Mutational analysis of a nanobody designed against UPF0342 protein DFQ01_14211

The target was UPF0342 protein DFQ01_14211 from Paenibacillus, or possibly one domain of it. The binding site was a largely helical surface that mixed hydrophobic side chains with glutamates and included a short loop. All structures and outcomes below were computed by a model, and experiments might show different effects on binding.

Target sequence: MNVYDKAYELAKSLRESAEAQALQAAKRSVDGDPDAKRSLEGFMERQHMLQHQMMSGEEPSPGELEQMNKLYELLTLNPLISQYFEAERRFAVLFEDVNRILGEGLKSLLD

Starting nanobody sequence: DVQLVESGGGLVQPGGSLRLSCAASESFVFFFPNAWYRQGPGEQRELVAVIMGLTGMWYADSVKGRFTISRDNAKNMVYLLMSNLRPEDTAVYYCNRGDGPPWGQGTQVTVSS

Predicted complex (target, then binder):
């Protein structure tokens, strides 16, 4: 019970973080521009499909990684999408910090 | 332009471990794929591992369970933790954001008894 309660509290804290709020605000700004929204949704859909493919064990084709990189570069020409990607990067740093803290706290568990 | 520099290779015995590092000259973007490739003597370059987004990871069958790809976005680093190394893992290892040029110098991993 205590461990699960803390996990839910952590998830809530992540959602309420300044980084998560900035990410949400950046997404709302993209959603307010029909062209930006369409472009970002297309990219996210392609990204989710590739991630699902990789998680199922399927090797990415030689061109798929390059296509994602080129598409990303085109999308960052839109300032709203660029701001969204930067907010997502900052949230990723927070998420990585949380995982590092958990890993450090479990270090030597089985020593 | 983004430059990627590989490091951390060396000579190890079978069963050993190494951690390879890939340093970028500019911030990585979280949703860019970052990949490790390797090329053994007289062989074609092959994809070893990919990391993309929060949970998107892929490994070649030959390295599953032994290699772990990870990323530290605050430090602009991608890592490949290699465990239980075998002679067939001997190769020059490269990191890349796609599957084409430019390629870095790579870092040599040699596994021999």
């Amino acid at each position: 019970m205590n461990v699960y309660d803390k996990a839910y509290e952590l998830a809530k804290s992540l959602r309420e973080s300044a980084e998560a709020q900035a990410l949400q605000a950046a997404k709302r700004s993209v959603d307010g521009d029909p062209d930006a929204k369409r472009s970002l949704e297309g990219f996210m859909e392609r990204q989710h499909m590739l991630q699902h493919q990789m998680m199922s064990g399927e090797e990415p084709s030689p061109g798929e990684l390059e296509q994602m990189n080129k598409l990303y570069e085109l999308l960052t020409l839109n300032p709203l999408i660029s701001q969204y990607f930067e907010a997502e990067r900052r949230f990723a740093v927070l998420f990585e910090d949380v995982n590092r803290i958990l890993g450090e706290g479990l270090k030597s568990l089985l020593d | 332009d983004v430059q990627l520099v590989e490091s951390g290779g060396g000579l190890v015995q079978p069963g050993g471990s190494l951690r390879l590092s890939c340093a970028a000259s500019e911030s990585f973007v979280f949703f860019f794929p970052n990949a490790w490739y390797r090329q053994g003597p007289g062989e074609q370059r092959e994809l070893v591992a990919v990391i993309m987004g929060l949970t998107g990871m892929w490994y070649a069958d030959s390295v599953k369970g032994r290699f772990t790809i990870s990323r530290d976005n605050a430090k602009n680093m991608v890592y490949l933790l290699m465990s239980n190394l075998r002679p067939e893992d001997t190769a020059v290892y490269y990191c890349n954001r796609g599957d084409g040029p430019p390629w870095g110098q790579g870092t040599q991993v040699t596994v021999s008894s």

Residues were numbered sequentially along each chain, not by an antibody scheme. The nanobody engaged the target through its three complementarity-determining regions (CDRs) and parts of its framework. Each candidate was made from, and compared with, the best design so far, termed the template.

1. The mutation F31L replaced a CDR1 phenylalanine that lay against target Phe85 and Glu88. The candidate scored level with the template, which was retained. Leu31 kept Glu88 and exchanged Phe85 for Phe43, Met44 and Gln47, while binder Met52 lost a backbone hydrogen bond to Gln51. The gains and losses may have offset each other.

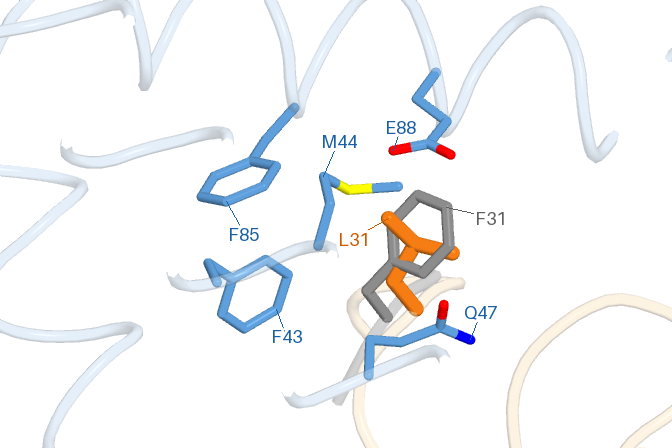
F31L (old side chain gray, new orange) with target Phe43, Met44, Gln47, Phe85 and Glu88 (blue). Dashes in these pictures mark polar contacts in a single prediction; the description keeps to bonds found in a majority of the models.

2. V29S and D99A were introduced together. Val29 in CDR1 had no stable target contact, and Asp99 in CDR3 hydrogen-bonded to the backbone of target Gly63. The modelled interface improved, and this candidate became the template. Ser29 hydrogen-bonded to target Glu88, Ala99 rested on Pro62, and the backbones of binder Ala99 and Gly100 both bonded to Glu66. Adding a hydroxyl and removing a negative charge plausibly suited this acidic surface, although their effects could not be separated.

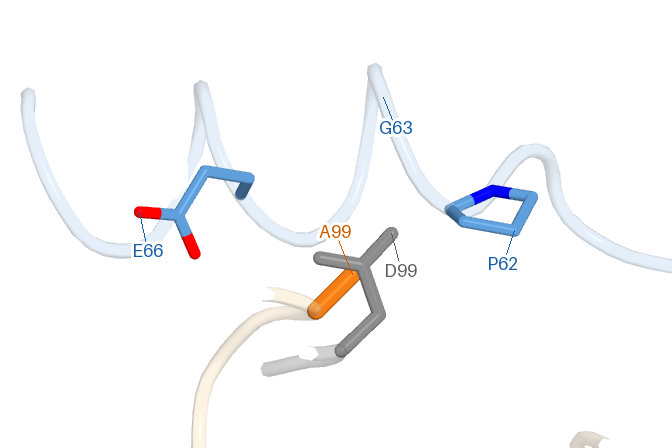
D99A with target Pro62, Gly63 and Glu66.

3. W58K altered a CDR2 tryptophan that covered target Met54 and the Gly57–Pro60 loop, hydrogen-bonding to the backbone of Gly57 and Glu58. The candidate was predicted to bind far worse and could not be placed reliably on the target. Although its charge complemented the loop's glutamates, a flexible lysine probably could not replace the broad indole ring.

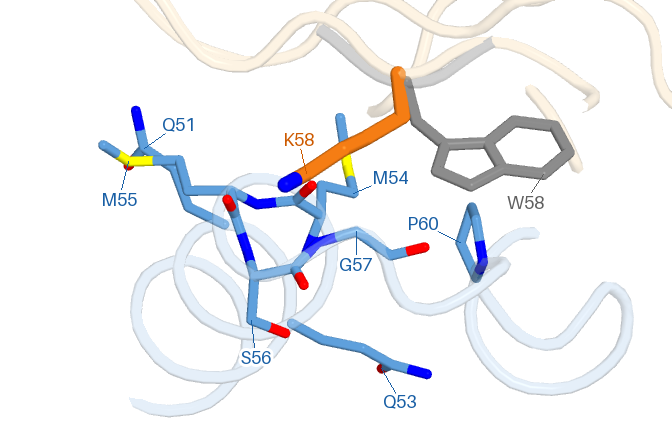
W58K, overlaid on the template's pose, with target Gln51, Gln53, Met54, Met55, Ser56, Gly57 and Pro60.

4. In CDR1, F32S removed a ring that contacted target Phe43, Met68 and Tyr72. The mutation was predicted to be tolerated, and the template stood. Ser32 only grazed Asn69 and Tyr72, but new hydrogen bonds, from binder Thr55 to target Gln51 and from the binder Arg97 backbone to target Asn69, may have compensated.

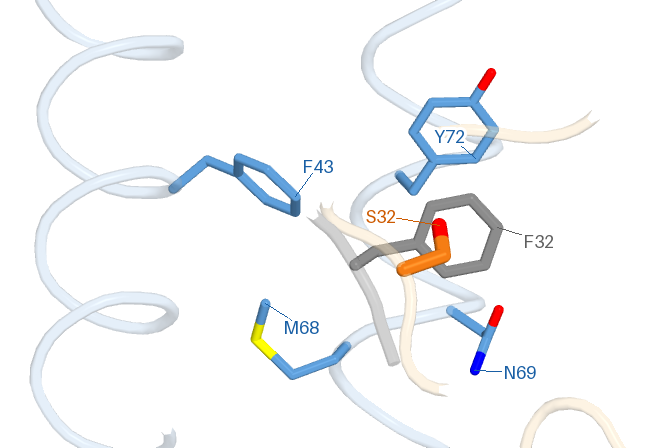
F32S with target Phe43, Met68, Asn69 and Tyr72.

5. W58H placed a smaller aromatic ring where Trp58 lay across target Met54 and the loop. The modelled interface deteriorated sharply. His58 still touched Met54, Glu59 and Pro60 and bonded to the Glu58 backbone, but it lost Gly57, and binder Leu47 lost target Leu65. Partial coverage of the loop was apparently insufficient.

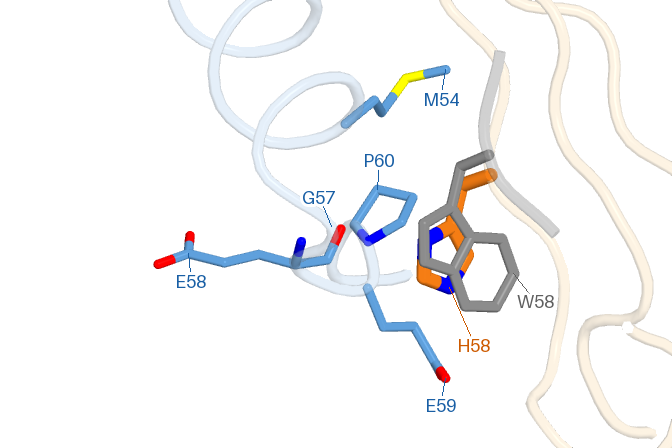
W58H with target Met54 and Gly57–Pro60.

6. The next candidate combined L54F, at a CDR2 leucine touching target Phe95, with A99H, at the alanine contacting Pro62 and Glu66. It scored about the same as the template and was not adopted. Phe54 still touched only Phe95. His99 lay against Pro62, Leu65 and Glu66, but the backbone bonds from binder positions 99 and 100 to Glu66 disappeared, perhaps cancelling any gain from added bulk.

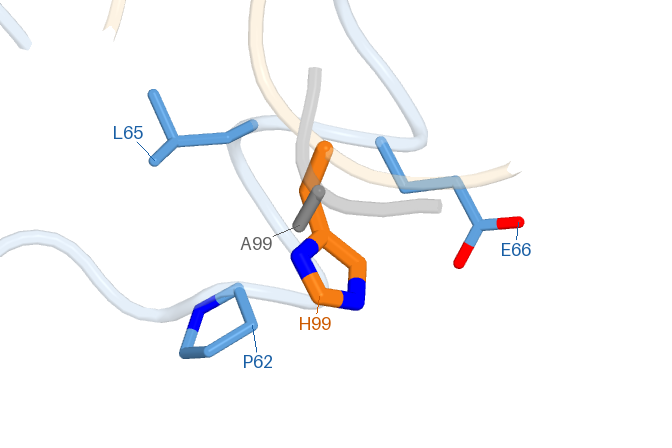
A99H with target Pro62, Leu65 and Glu66.

7. F31L was tested again, now in a template where Phe31 touched target Gln47 and Glu88 and bonded to Gln47 through its backbone. The mutation was predicted to be advantageous and was carried forward. Leu31 kept that bond and nestled against Phe43, Phe85 and Glu88. Binder Ser29 and Phe32 also reached Phe85, and framework Arg71 formed a salt bridge with target Glu96. The smaller side chain may have let CDR1 settle, a benefit that seemed to depend on the mutations from candidate 2.

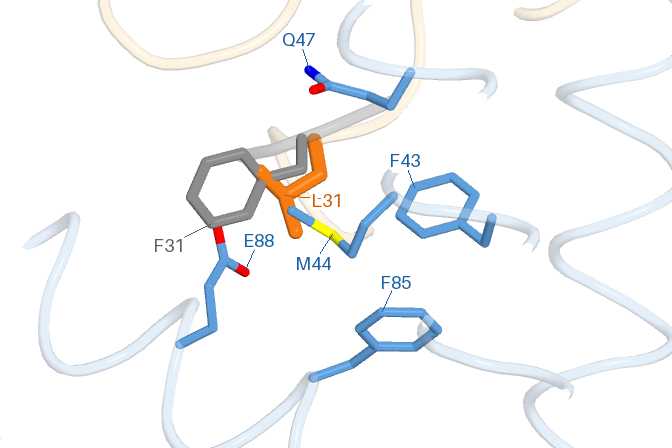
F31L with target Phe43, Met44, Gln47, Phe85 and Glu88.

8. W58L was paired with A99P, changing both the tryptophan on the target loop and the alanine beside target Pro62 and Glu66. This candidate scored far below the template, and no dependable binding geometry emerged. Leucine lacks the indole's hydrogen-bond donor and proline lacks a backbone NH, so either could have contributed.

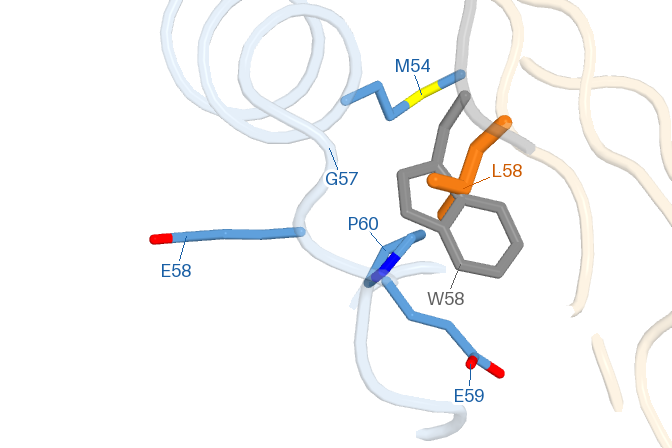
W58L with target Met54 and Gly57–Pro60.

9. F32S was repeated, with Phe32 now contacting target Phe85 as well as Phe43, Met68 and Tyr72. Predicted binding was essentially unchanged, and the template was kept. Ser32 touched Tyr72 and hydrogen-bonded to Asn69, as did the backbones of binder Pro33 and Arg97. These bonds may have balanced the loss of the ring, the Glu96 salt bridge and the CDR3 bonds to Glu66.

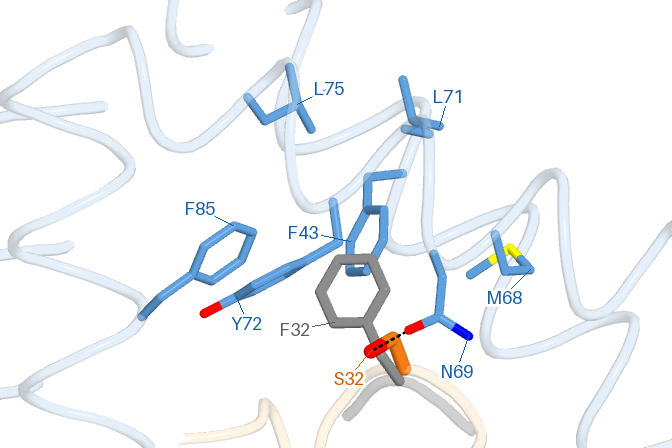
F32S with target Phe43, Met68, Asn69, Leu71, Tyr72, Leu75 and Phe85.

10. G56T added a side chain to a CDR2 glycine that only brushed target Gln51, Met54 and Met55. The mutation was predicted to be tolerated but was not retained. Thr56 hydrogen-bonded to Gln51 and contacted Met54, while binder Arg71 lost its salt bridge to Glu96. There seemed to be room for a small polar residue, without net benefit.

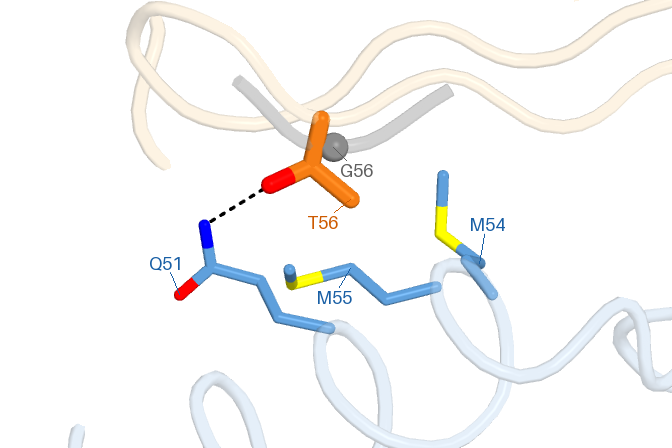
G56T with target Gln51, Met54 and Met55.

11. M57W and G100Y enlarged two residues: Met57 in CDR2, marginally in contact with target Met54 and Met55, and Gly100 in CDR3, whose backbone bonded to Glu66. The candidate was predicted to bind much worse. Trp57 gained nothing, whereas Tyr100 met Asn69 and Lys70 and hydrogen-bonded to Glu73. Binder positions 99 and 100 lost their bonds to Glu66, and Val50 lost target Leu65. The bulk may have shifted the nanobody, but neither mutation could be singled out.

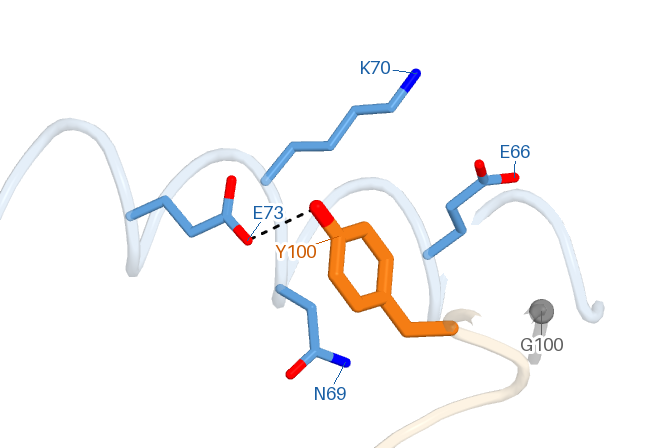
G100Y with target Glu66, Asn69, Lys70 and Glu73.

12. W58L was then made alone, at the tryptophan spanning target Met54 and the loop. The modelled interface deteriorated markedly. Leu58 touched Met54, Gly57 and Glu59 but formed neither hydrogen bond, and binder Leu47 parted from target Pro60 and Leu65. Hydrophobicity alone appeared inadequate, and this mutation could have sufficed to explain candidate 8.

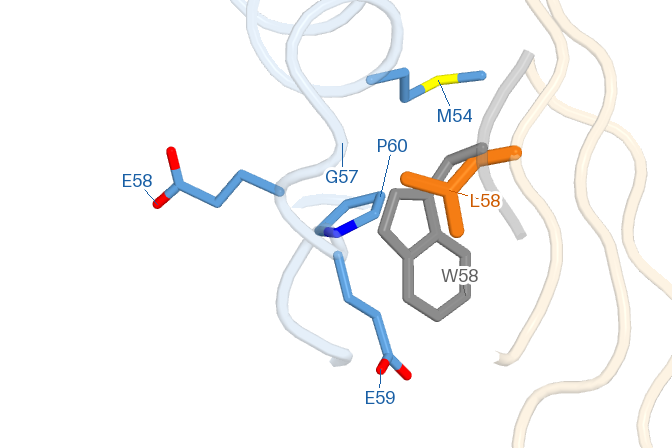
W58L with target Met54 and Gly57–Pro60.

13. W58F substituted a phenyl ring for the indole that covered the target loop and bonded to its backbone. The mutation was predicted to be severely damaging, leaving the binding mode uncertain. Together with the other replacements, this suggested that the position needed tryptophan's combination of ring area and hydrogen bonding.

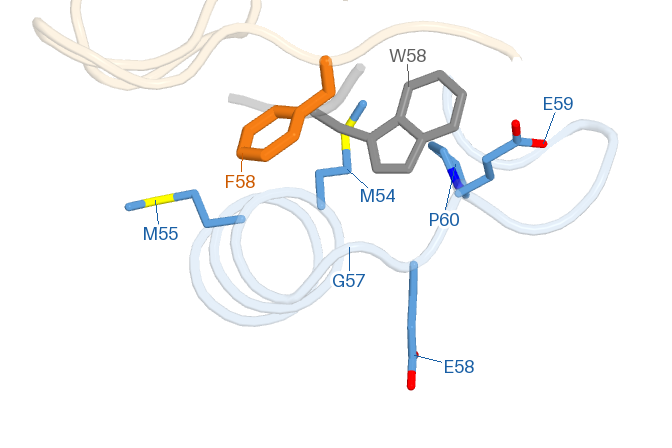
W58F with target Met54, Met55 and Gly57–Pro60.

14. G100R introduced a positive charge at the glycine whose backbone bonded to target Glu66. The candidate scored below the template. Arg100 lay against Glu66 and formed a salt bridge with Glu73, but the backbone bonds from binder positions 99 and 100 to Glu66 were lost. A long side chain may have disturbed CDR3 more than an exposed ion pair could repay.

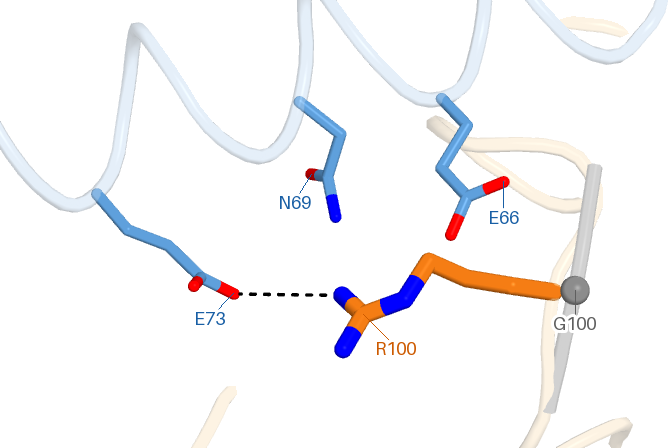
G100R with target Glu66, Asn69 and Glu73.

15. L31K and G98I were combined. Leu31 contacted target Phe43, Gln47, Phe85 and Glu88, while Gly98 in CDR3 skimmed Leu65, Glu66 and Asn69. This candidate was predicted to bind worse. Lys31 formed a salt bridge with Glu88 but lost Phe85 and the Gln47 backbone bond; Ile98 touched Asn69; and binder Leu47 and Val50 both lost target Leu65. Charge in a partly hydrophobic pocket, crowding in CDR3, or both may have been responsible.

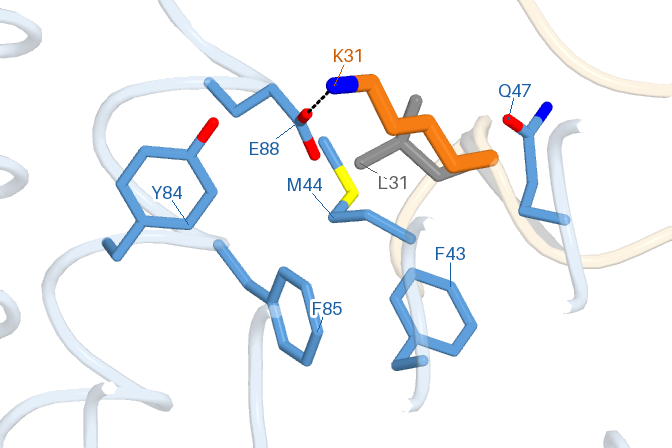
L31K with target Phe43, Met44, Gln47, Tyr84, Phe85 and Glu88.

16. R97H changed a CDR3 arginine that made only slight contact with target Leu65 and Asn69. The candidate scored well below the template. His97 hydrogen-bonded to Asn69, while binder Ala99 and Gly100 lost their bonds to Glu66. Those losses had been tolerated in candidate 9, so the contacts did not explain the large decline. Arginine may have supported the CDR3 conformation or offset the target's negative charge.

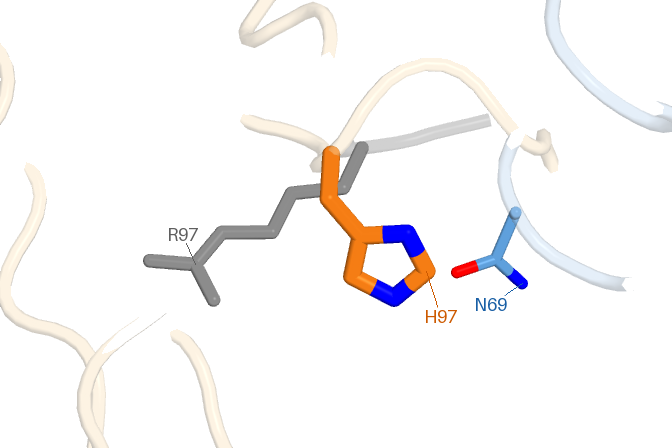
R97H with target Asn69.

17. V50H replaced a CDR2 valine seated against target Met54 and Leu65. The mutation was predicted to be highly damaging, and the model found no convincing placement for the nanobody. A larger, polar ring was probably ill suited to this hydrophobic patch.

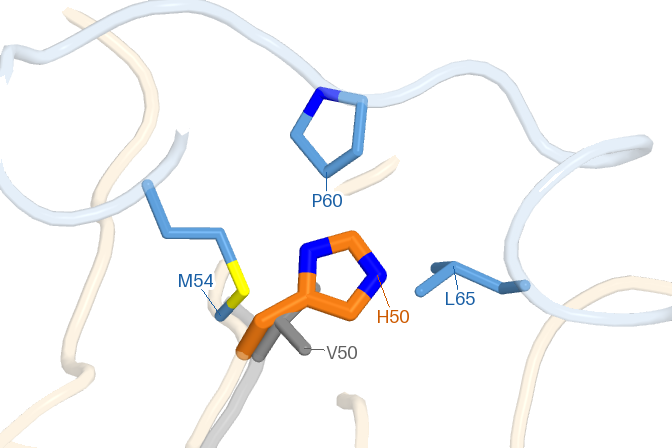
V50H with target Met54, Pro60 and Leu65.

18. F30A truncated a CDR1 phenylalanine resting on target Glu88 and Ala92. The modelled interface improved, and the candidate became the template. Ala30 hydrogen-bonded to Glu88 through its backbone, and binder Thr55 gained contact with target Phe95. Removing the ring may have let the main chain approach the glutamate.

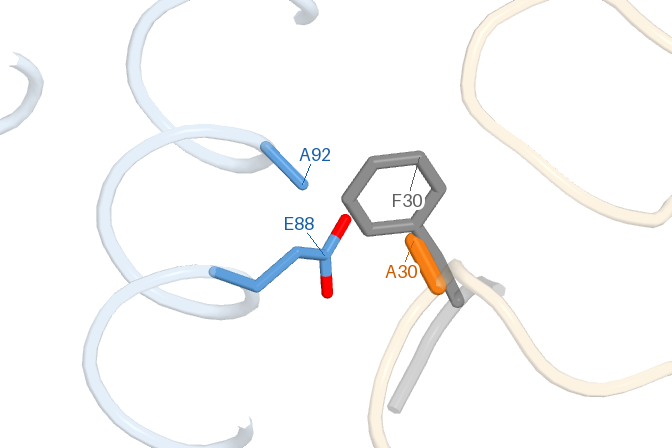
F30A with target Glu88 and Ala92.

The best design overall was candidate 18, which carried V29S, F30A, F31L and D99A. It scored far above the starting nanobody, and its interface was predicted with confidence.

Final nanobody sequence: DVQLVESGGGLVQPGGSLRLSCAASESFSALFPNAWYRQGPGEQRELVAVIMGLTGMWYADSVKGRFTISRDNAKNMVYLLMSNLRPEDTAVYYCNRGAGPPWGQGTQVTVSS

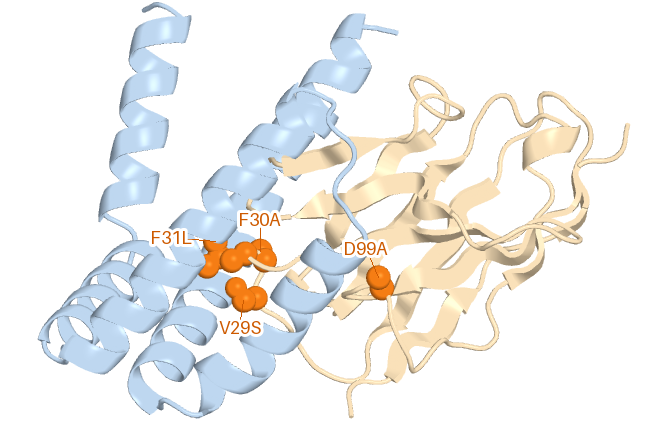
The final complex, with the target in pale blue, the binder in pale orange and the side chains that differ from the start as orange spheres.

The predictions favored a binder anchored by Trp58 on target Met54 and the Gly57–Pro60 loop, with a compact hydrophobic Val50 against Met54 and Leu65. In CDR1 they favored small residues, Ser29 and Ala30, presenting hydrogen-bond donors to target Glu88, and Leu31 against Phe43 and Phe85. In CDR3 they favored keeping Arg97, with Ala99 and Gly100 offering their backbones to target Glu66. Binder positions 32 and 56 tolerated serine and threonine, respectively.

The predictions disfavored every tested replacement of Trp58, histidine at binder positions 50 or 97, and long or bulky side chains at position 100. Although the site was acidic, no candidate that introduced lysine or arginine was predicted to bind better, even when a salt bridge formed. Close hydrophobic fit and hydrogen bonds involving the backbone appeared to suit this target better than added charge or bulk.